The target is the bacterial HicB-like antitoxin of toxin-antitoxin system domain-containing protein.

Target sequence: MKRFKQNIYQYTAIFELNEDGGYTVTIPALPGLVTEGKNLLEARKMAIDAISCYIEGLKKIKQEIPKETEVAQMRLTVKV

Starting binder, a nanobody numbered sequentially along its chain: EVQLVESGGGLVQAGGSLRLSCVASGIFPRLVFVAWYRQPPGNERDWVATIYRDKTEYADSVKGRFTVSRDNAKNTLYLQMNSLEPEDTATYYCWDFGRSIWGQGTLVTVSS

The predicted pose of the binder on its target:
């Protein structure tokens, strides 16, 4: 029986423009992860490194690595 | 900007107790996945305890003596250290896995 490869993880990242003109990145499936970069490319690199560090930390304490469930995004308009 | 600031270190006699605090500040101060490490004089930094959400894990050398906890309302991580031994002498650091940052450290000296 083939073993599933545990070195490949996929997560949705949310990039938000910050007050410095760069991006702040959060990962919904990895609570508490927050990183940033001066531009989109740097923010992406920083997020990948942060995810790797987070996962290594979870392995050290023998916790299950969170798997992302199906994600949907929707813009909602509310009149108040 | 997020910062971690440890406090509560000091000189204590063997068999004594001490409580360390690590306060997070800045725009995203929430502590979700955090740990205590310690660096004995002249040695490398060793893992002590981790809290991840509602789960805790301890190094074998401190199990039963140390307790890690968190107060989310104060964005503070605690380390309660009981039955201290001279081998627990070290600078204690908090680490935030979510932000990949260290605190500055607080010195604990345990005298015999």

Nothing here is measured in the laboratory: all structures and effects on binding are computed predictions.

## Candidate 1

Q: What happens if the binder's phenylalanine 33, in CDR1, goes to tryptophan, and arginine 99, in CDR3, to lysine?

A: Predicted affinity falls. Phe33 lies against the target's helix at Tyr54, Gly57, Leu58 and Ile61, but the binder now docks differently, with Trp33 at target Val34 and position 99 grazing target Lys60 instead of Gly32 and Val34. The larger ring may not fit the helix site. The starting design remains the parent, the best so far.

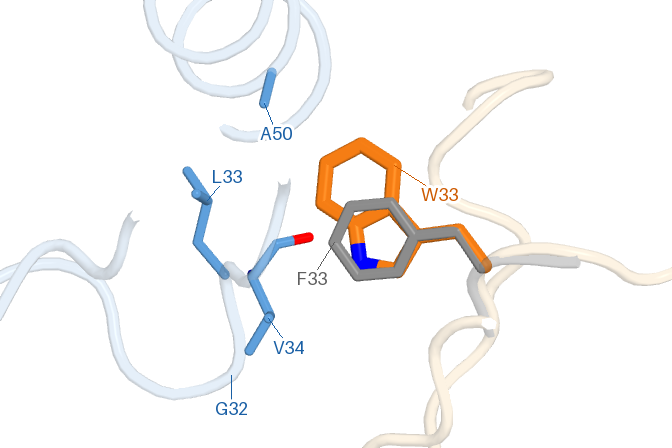
Phenylalanine 33 to tryptophan near target Gly32, Leu33, Val34 and Ala50, with the old binder laid onto the new pose (old side chain gray, new orange, target blue). Dashes in these pictures mark polar contacts in a single prediction; some don't hold up in repeat predictions, and the text doesn't count them.

## Candidate 2

Q: What about phenylalanine 28 to leucine in CDR1, with tyrosine 52 to isoleucine in CDR2?

A: This candidate is predicted to bind far worse, and cannot be placed reliably. In the parent, Phe28 touches target Thr24 and Val34, while Tyr52 covers target Tyr54, Leu58, Ile61 and Gln63. Smaller side chains may not replace those broad rings.

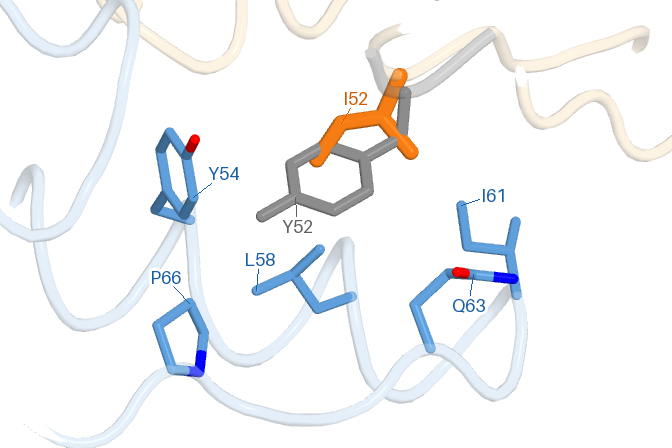
Tyrosine 52 to isoleucine near target Tyr54, Leu58, Ile61 and Gln63.

## Candidate 3

Q: How does CDR3 take glycine 98 to phenylalanine and arginine 99 to glutamine?

A: Predicted affinity falls steeply. Phe98 keeps the backbone hydrogen bond to target Val34 and reaches target Pro31, Gly32 and Tyr54, while Gln99 only brushes Val34. The binder's Val32 and Tyr52 lose their hold on the very residues the ring reaches, suggesting that it crowds them out despite gains elsewhere.

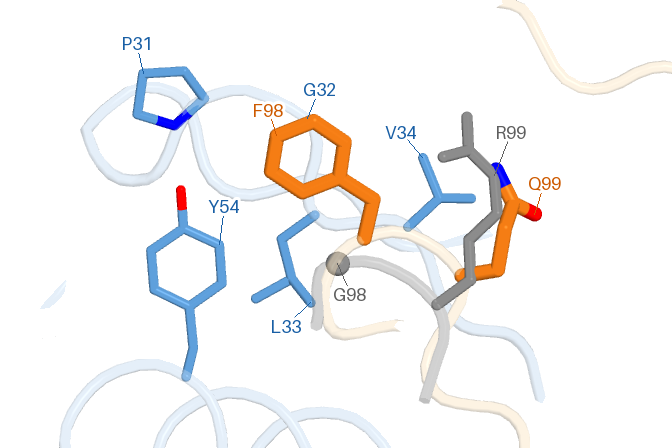
Glycine 98 to phenylalanine and arginine 99 to glutamine near target Pro31, Gly32, Val34 and Tyr54.

## Candidate 4

Q: Suppose phenylalanine 33 goes to leucine, and serine 100, in CDR3, to arginine?

A: The pair is predicted to bind better and becomes the parent. Leu33 keeps target Tyr54, Gly57 and Leu58 but gives up Ile61, and the binder's Tyr52 loses Tyr54. Where Ser100 merely grazed target Cys53, Arg100 stretches along Asp49, Ala50 and Cys53 and hydrogen-bonds to Thr35 and the Met46 backbone. A long chain with a polar tip plausibly suits that site, though neither mutation is tested alone.

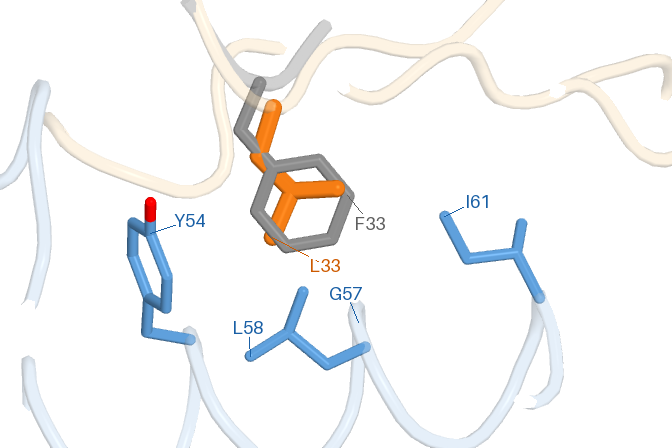
Phenylalanine 33 to leucine beside target Tyr54, Gly57, Leu58 and Ile61.

## Candidate 5

Q: What follows from valine 32 to alanine and leucine 33 to isoleucine, both in CDR1?

A: Predicted affinity drops sharply. Val32 rests on the target's loop at Pro31 and Gly32, which the shorter alanine only skims. Ile33 meets the same helix residues as leucine. Lost loop packing is a likely cost, but isoleucine's different branching may also matter.

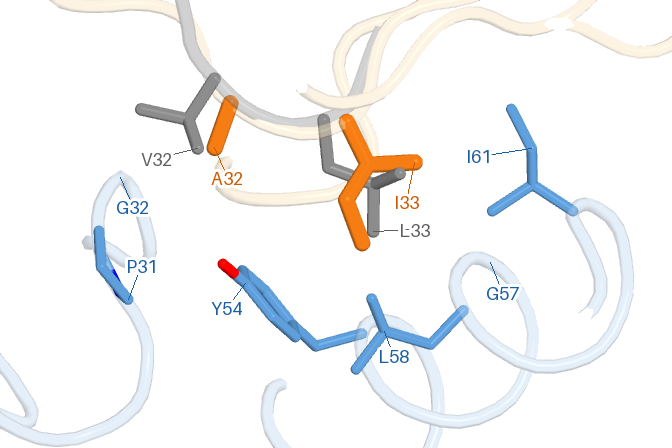
Valine 32 to alanine and leucine 33 to isoleucine near target Pro31, Gly32, Tyr54 and Leu58.

## Candidate 6

Q: And leucine 33 to isoleucine with tyrosine 52 to proline?

A: It is predicted to bind far worse, with no dependable placement. In the parent, both positions meet target Leu58, and Tyr52 extends to Ile61 and Gln63. Proline lacks that reach and could distort CDR2.

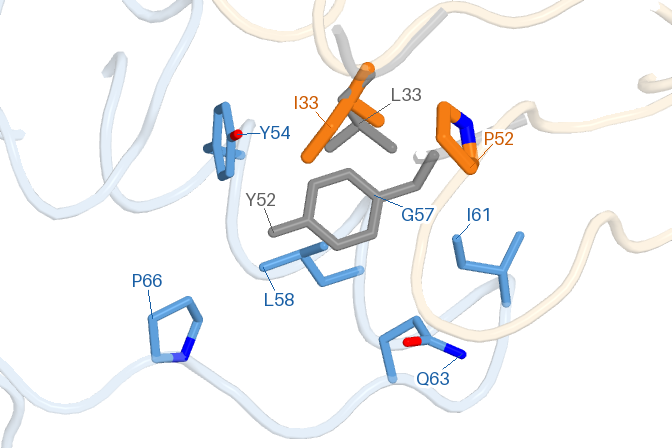
Leucine 33 to isoleucine and tyrosine 52 to proline, laid onto the parent's pose near target Tyr54, Leu58, Ile61 and Gln63.

## Candidate 7

Q: What does threonine 56 to isoleucine do in CDR2?

A: Predicted affinity is essentially unchanged, and the parent stays. Neither side chain makes lasting contact with the target, so the added hydrophobic surface apparently has nothing to cover.

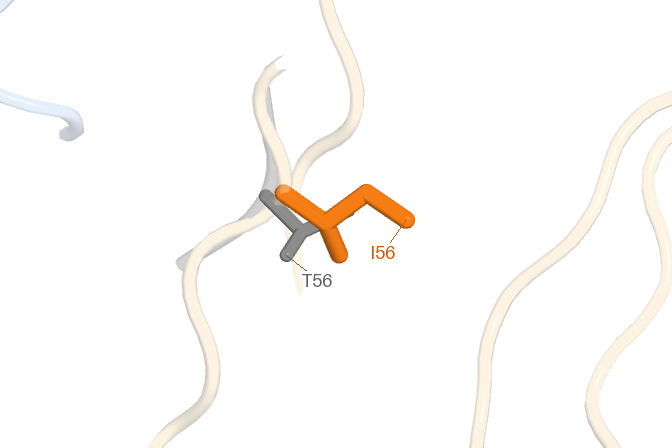
Threonine 56 to isoleucine, with no target residue near enough to draw.

## Candidate 8

Q: How do glycine 98 to tyrosine and arginine 100 to glycine fare?

A: Predicted affinity falls a long way, and the docking is uncertain. Glycine cannot make Arg100's side-chain hydrogen bonds, and tyrosine adds bulk where the backbone of Gly98 meets target Val34. Either could be responsible.

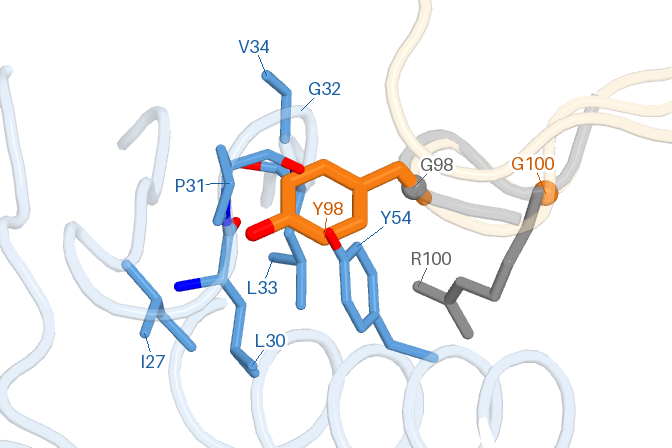
Glycine 98 to tyrosine and arginine 100 to glycine, laid onto the parent's pose near target Pro31, Gly32, Val34 and Tyr54.

## Candidate 9

Q: What if lysine 55, in CDR2, goes to proline, and arginine 100 to serine?

A: The result is predicted to bind much worse and has no trustworthy pose. The parent's Lys55 touches target Gln63, and proline there might strain the loop. Serine is probably too short to span Arg100's site from target Cys53 to Thr35.

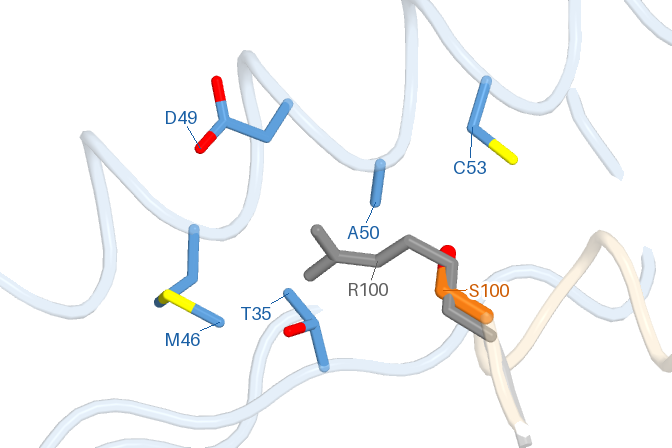
Arginine 100 to serine near target Thr35, Met46, Asp49 and Cys53.

## Candidate 10

Q: What comes of valine 32 to leucine with arginine 100 to tyrosine?

A: Again predicted affinity falls steeply, and no pose is convincing. Leucine may overfill Val32's place against target Pro31 and Gly32, and a rigid tyrosine may fail to follow arginine's path to target Thr35 and Met46.

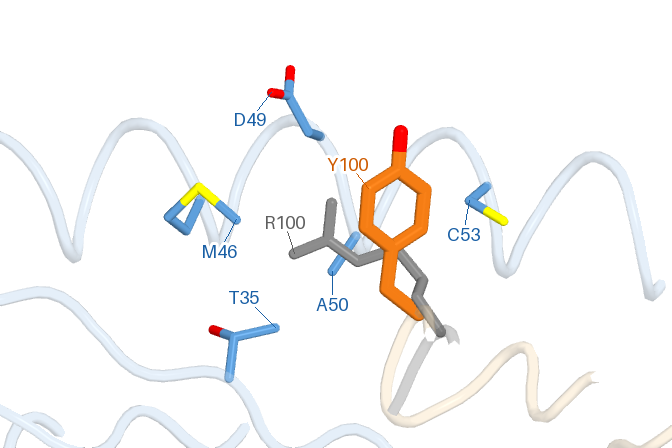
Arginine 100 to tyrosine near target Thr35, Met46, Asp49 and Cys53.

## Candidate 11

Q: What is the effect of tyrosine 52 to glutamate alone?

A: The candidate is predicted to bind worse. Glu52 retains target Ile61 and hydrogen-bonds to Gln63, but loses Leu58. Elsewhere the binder's Glu57 gains contact with target Lys60 and Lys62, while Arg99 leaves Val34. The new polar bond seems a poor trade for a ring over hydrophobic surface.

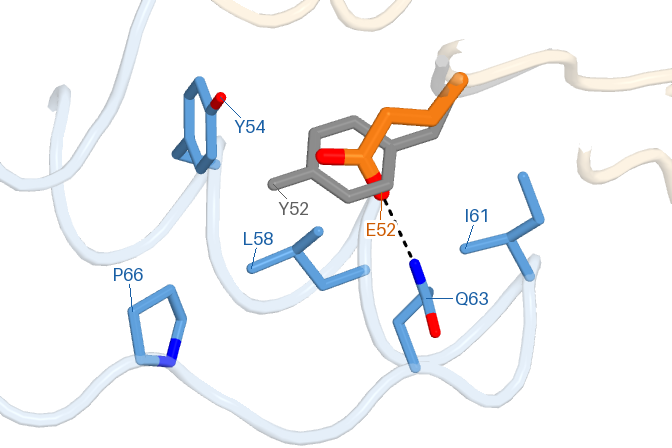
Tyrosine 52 to glutamate beside target Leu58, Ile61 and Gln63.

## Candidate 12

Q: Now take threonine 50 to phenylalanine in CDR2 and phenylalanine 97 to valine in CDR3: what happens?

A: Predicted affinity falls. Thr50 touches target Ile61, and Phe50 adds Gly57 and Lys60. Val97 meets target Cys53 instead of Gly57. The contacts do not clearly explain the loss, though a ring at 97 may suit the flat surface that a glycine leaves on a helix.

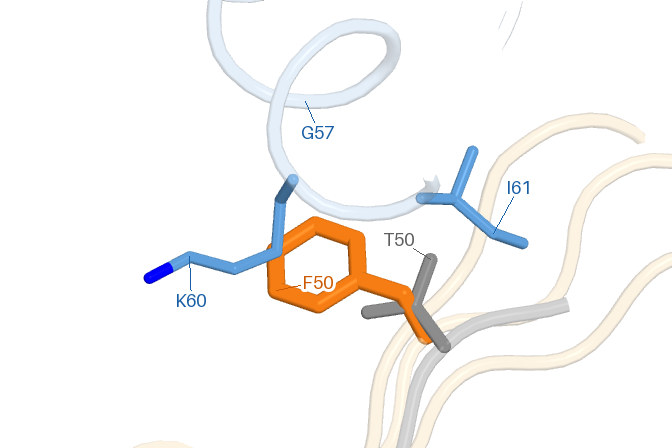
Threonine 50 to phenylalanine beside target Gly57, Lys60 and Ile61.

## Candidate 13

Q: What about arginine 99 to glutamine with arginine 100 to isoleucine?

A: This one is predicted to bind worse. Gln99 loosens the contact with target Val34. Ile100 keeps target Ala50 and Cys53 but loses Asp49 and the hydrogen bonds to Thr35 and Met46. Although the binder's Trp95 also gains Cys53, hydrophobic contact appears to replace only part of what arginine offers.

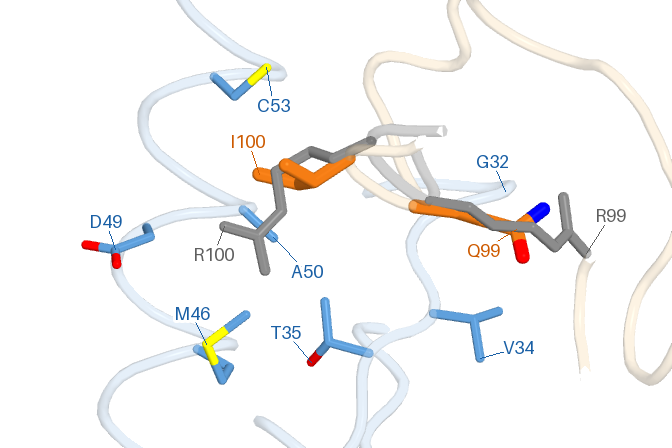
Arginine 99 to glutamine and arginine 100 to isoleucine near target Val34, Thr35, Ala50 and Cys53.

## Candidate 14

Q: How does the binder respond to lysine 55 to glutamate and arginine 100 to tryptophan?

A: Its predicted affinity falls greatly, and its position is unresolved. One mutation reverses a charge beside target Gln63, and the other removes the arginine tip that bonds to target Thr35 and Met46. Their effects cannot be separated.

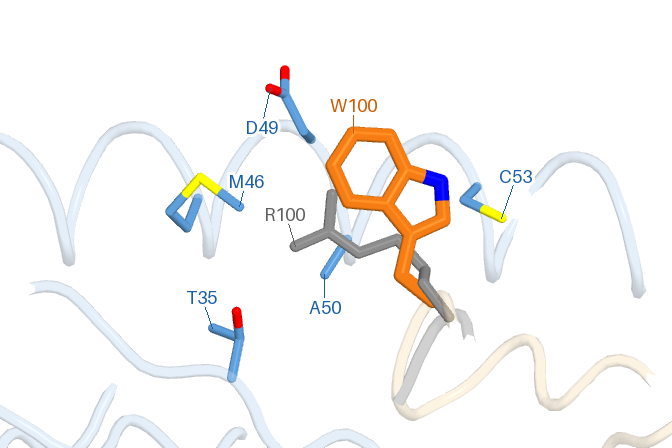
Arginine 100 to tryptophan near target Thr35, Met46, Asp49 and Cys53.

## Candidate 15

Q: What if arginine 100 to tryptophan comes instead with arginine 53 to phenylalanine, in CDR2?

A: This too is predicted to bind far worse. Phe53 settles against target Pro31, which Arg53 only grazed. Trp100 touches target Asp49 and Cys53 but lacks arginine's hydrogen bonds, and the binder's Arg99 loses Val34. Both tryptophan candidates suggest that bulk cannot stand in for those bonds.

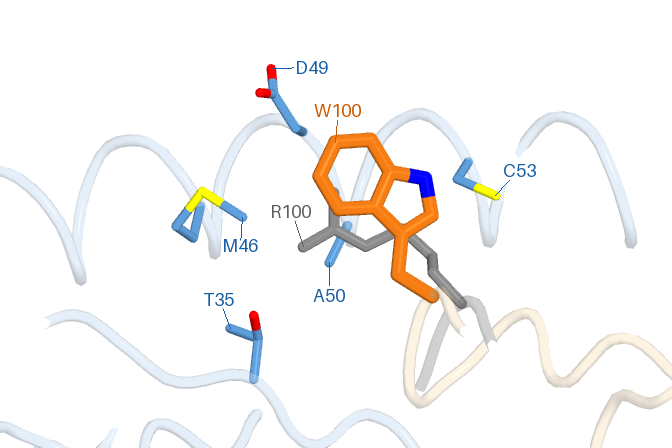
Arginine 100 to tryptophan beside target Thr35, Met46, Asp49 and Cys53.

## Candidate 16

Q: What does tyrosine 52 to lysine do by itself?

A: Predicted affinity falls sharply, leaving no reliable pose. A flexible, charged chain probably covers target Leu58 and Ile61 poorly. Since glutamate also lowers predicted affinity, the site seems to prefer the ring to either charge.

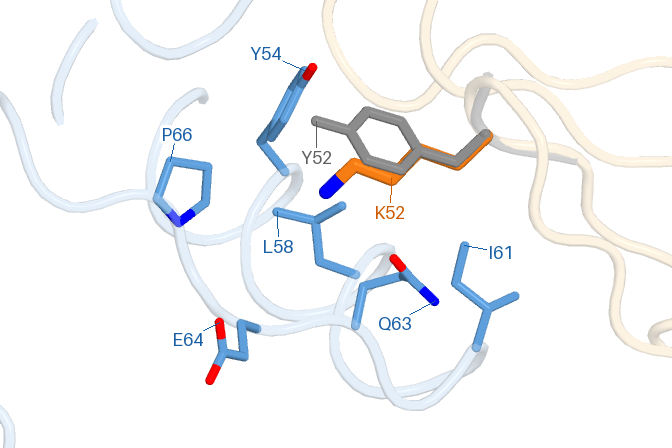
Tyrosine 52 to lysine, laid onto the parent's pose near target Leu58, Ile61 and Gln63.

## Candidate 17

Q: What happens with phenylalanine 28 to asparagine?

A: Predicted affinity rises, making this the new parent. Phe28 touched the target in the starting design but no longer does so consistently, nor does Asn28, and the binder's Arg99 loses target Val34. The contacts do not explain the gain; a polar residue may simply suit this position in CDR1.

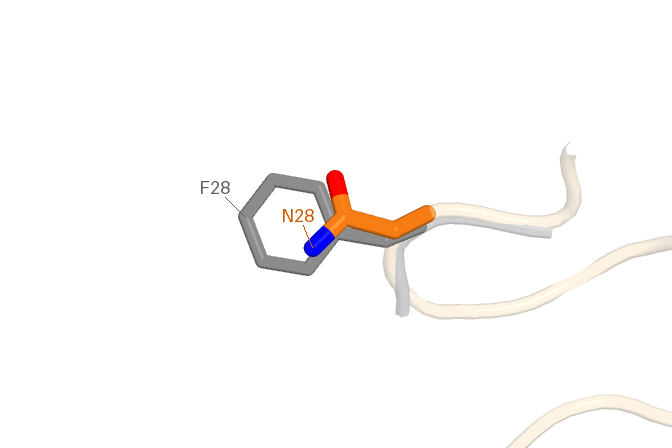
Phenylalanine 28 to asparagine, with no target residue near enough to draw.

## Candidate 18

Q: How about tyrosine 52 to glycine with glycine 98 to valine?

A: The pair is predicted to bind far worse. Gly52 loses target Leu58 and Gln63 and only brushes Ile61. Val98 touches target Tyr54 but loses the backbone bond to Val34. The binder's Val32 also leaves Pro31 and Gly32, and Arg100 loses Thr35. New contacts at target Glu56, Lys60 and Lys62 apparently cannot compensate.

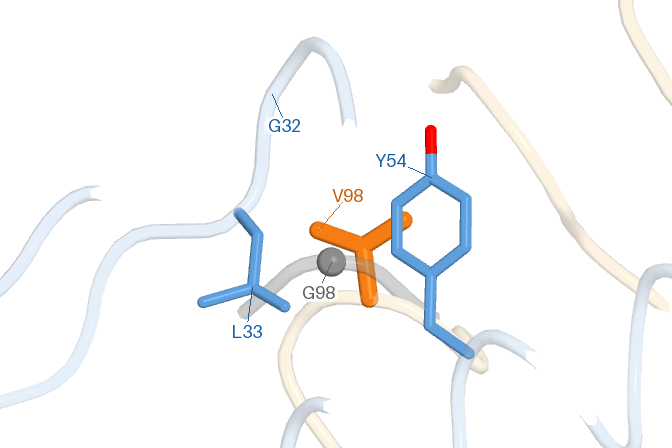
Glycine 98 to valine near target Gly32, Leu33 and Tyr54.

## Candidate 19

Q: What do aspartate 54 to glutamate and glutamate 57 to glycine do in CDR2?

A: Predicted affinity rises, and both mutations are kept. Position 54 has no lasting target contact either way. Gly57 gives up a salt bridge to target Lys62 and most of its contact with Ile61. The binder's Tyr52 also loses Ile61, and Lys55 leaves Gln63. These losses do not explain the improvement, though glycine might let the loop relax.

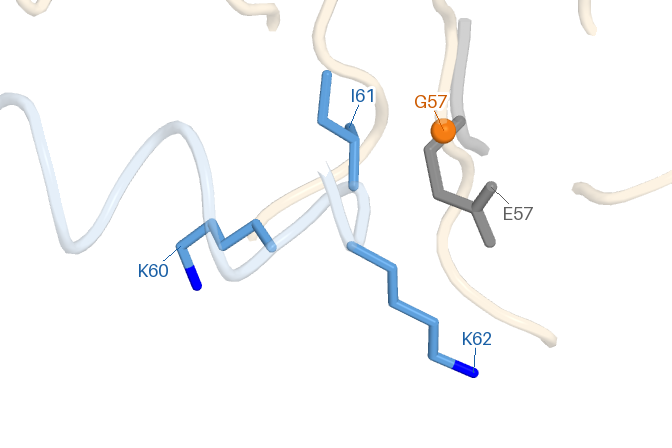
Glutamate 57 to glycine near target Lys60, Ile61 and Lys62.

## The resulting design

Candidate 19 is the best overall, with a confidently modelled interface, and is predicted to bind far better than the starting design. It carries phenylalanine 28 to asparagine, phenylalanine 33 to leucine, aspartate 54 to glutamate, glutamate 57 to glycine and serine 100 to arginine.

Final sequence: EVQLVESGGGLVQAGGSLRLSCVASGINPRLVLVAWYRQPPGNERDWVATIYREKTGYADSVKGRFTVSRDNAKNTLYLQMNSLEPEDTATYYCWDFGRRIWGQGTLVTVSS

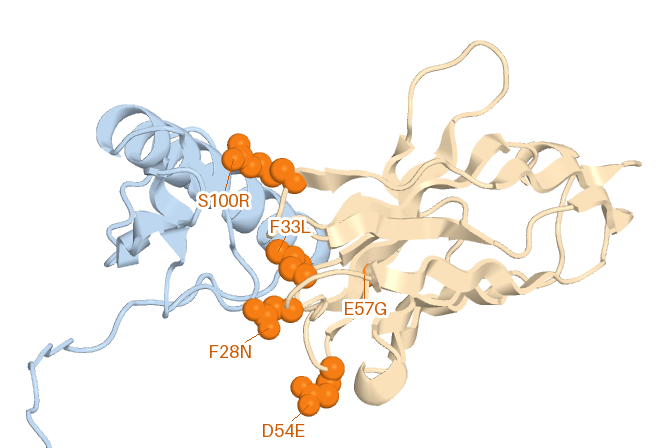
The whole final complex, with the target pale blue, the binder pale orange and the side chains that differ from the start as orange spheres.

## What this target wants

The predictions favor close, largely hydrophobic coverage of the target's helix. The binder's Leu33 meets Tyr54, Gly57 and Leu58, and its aromatic Tyr52 meets Leu58 and Gln63. Phe97 lies over Cys53, Gly57 and Lys60, while the framework's Trp47 touches Lys60, and Thr50 and Lys55 touch Ile61.

At the target's loop, they favor a compact valine at binder position 32 against Pro31 and Gly32, and glycine at 98 with its backbone bonded to Val34. At binder position 100 they favor arginine, long enough to run past Asp49, Ala50 and Cys53 and hydrogen-bond to Thr35 and the Met46 backbone.

They disfavor charge in place of Tyr52. Added bulk at 98, replacements for Arg100, and tryptophan or isoleucine at 33 also look best avoided, although all of these come paired with other mutations. Away from the core, they favor asparagine at 28 and glutamate at 54 together with glycine at 57, none of which adds a contact of its own.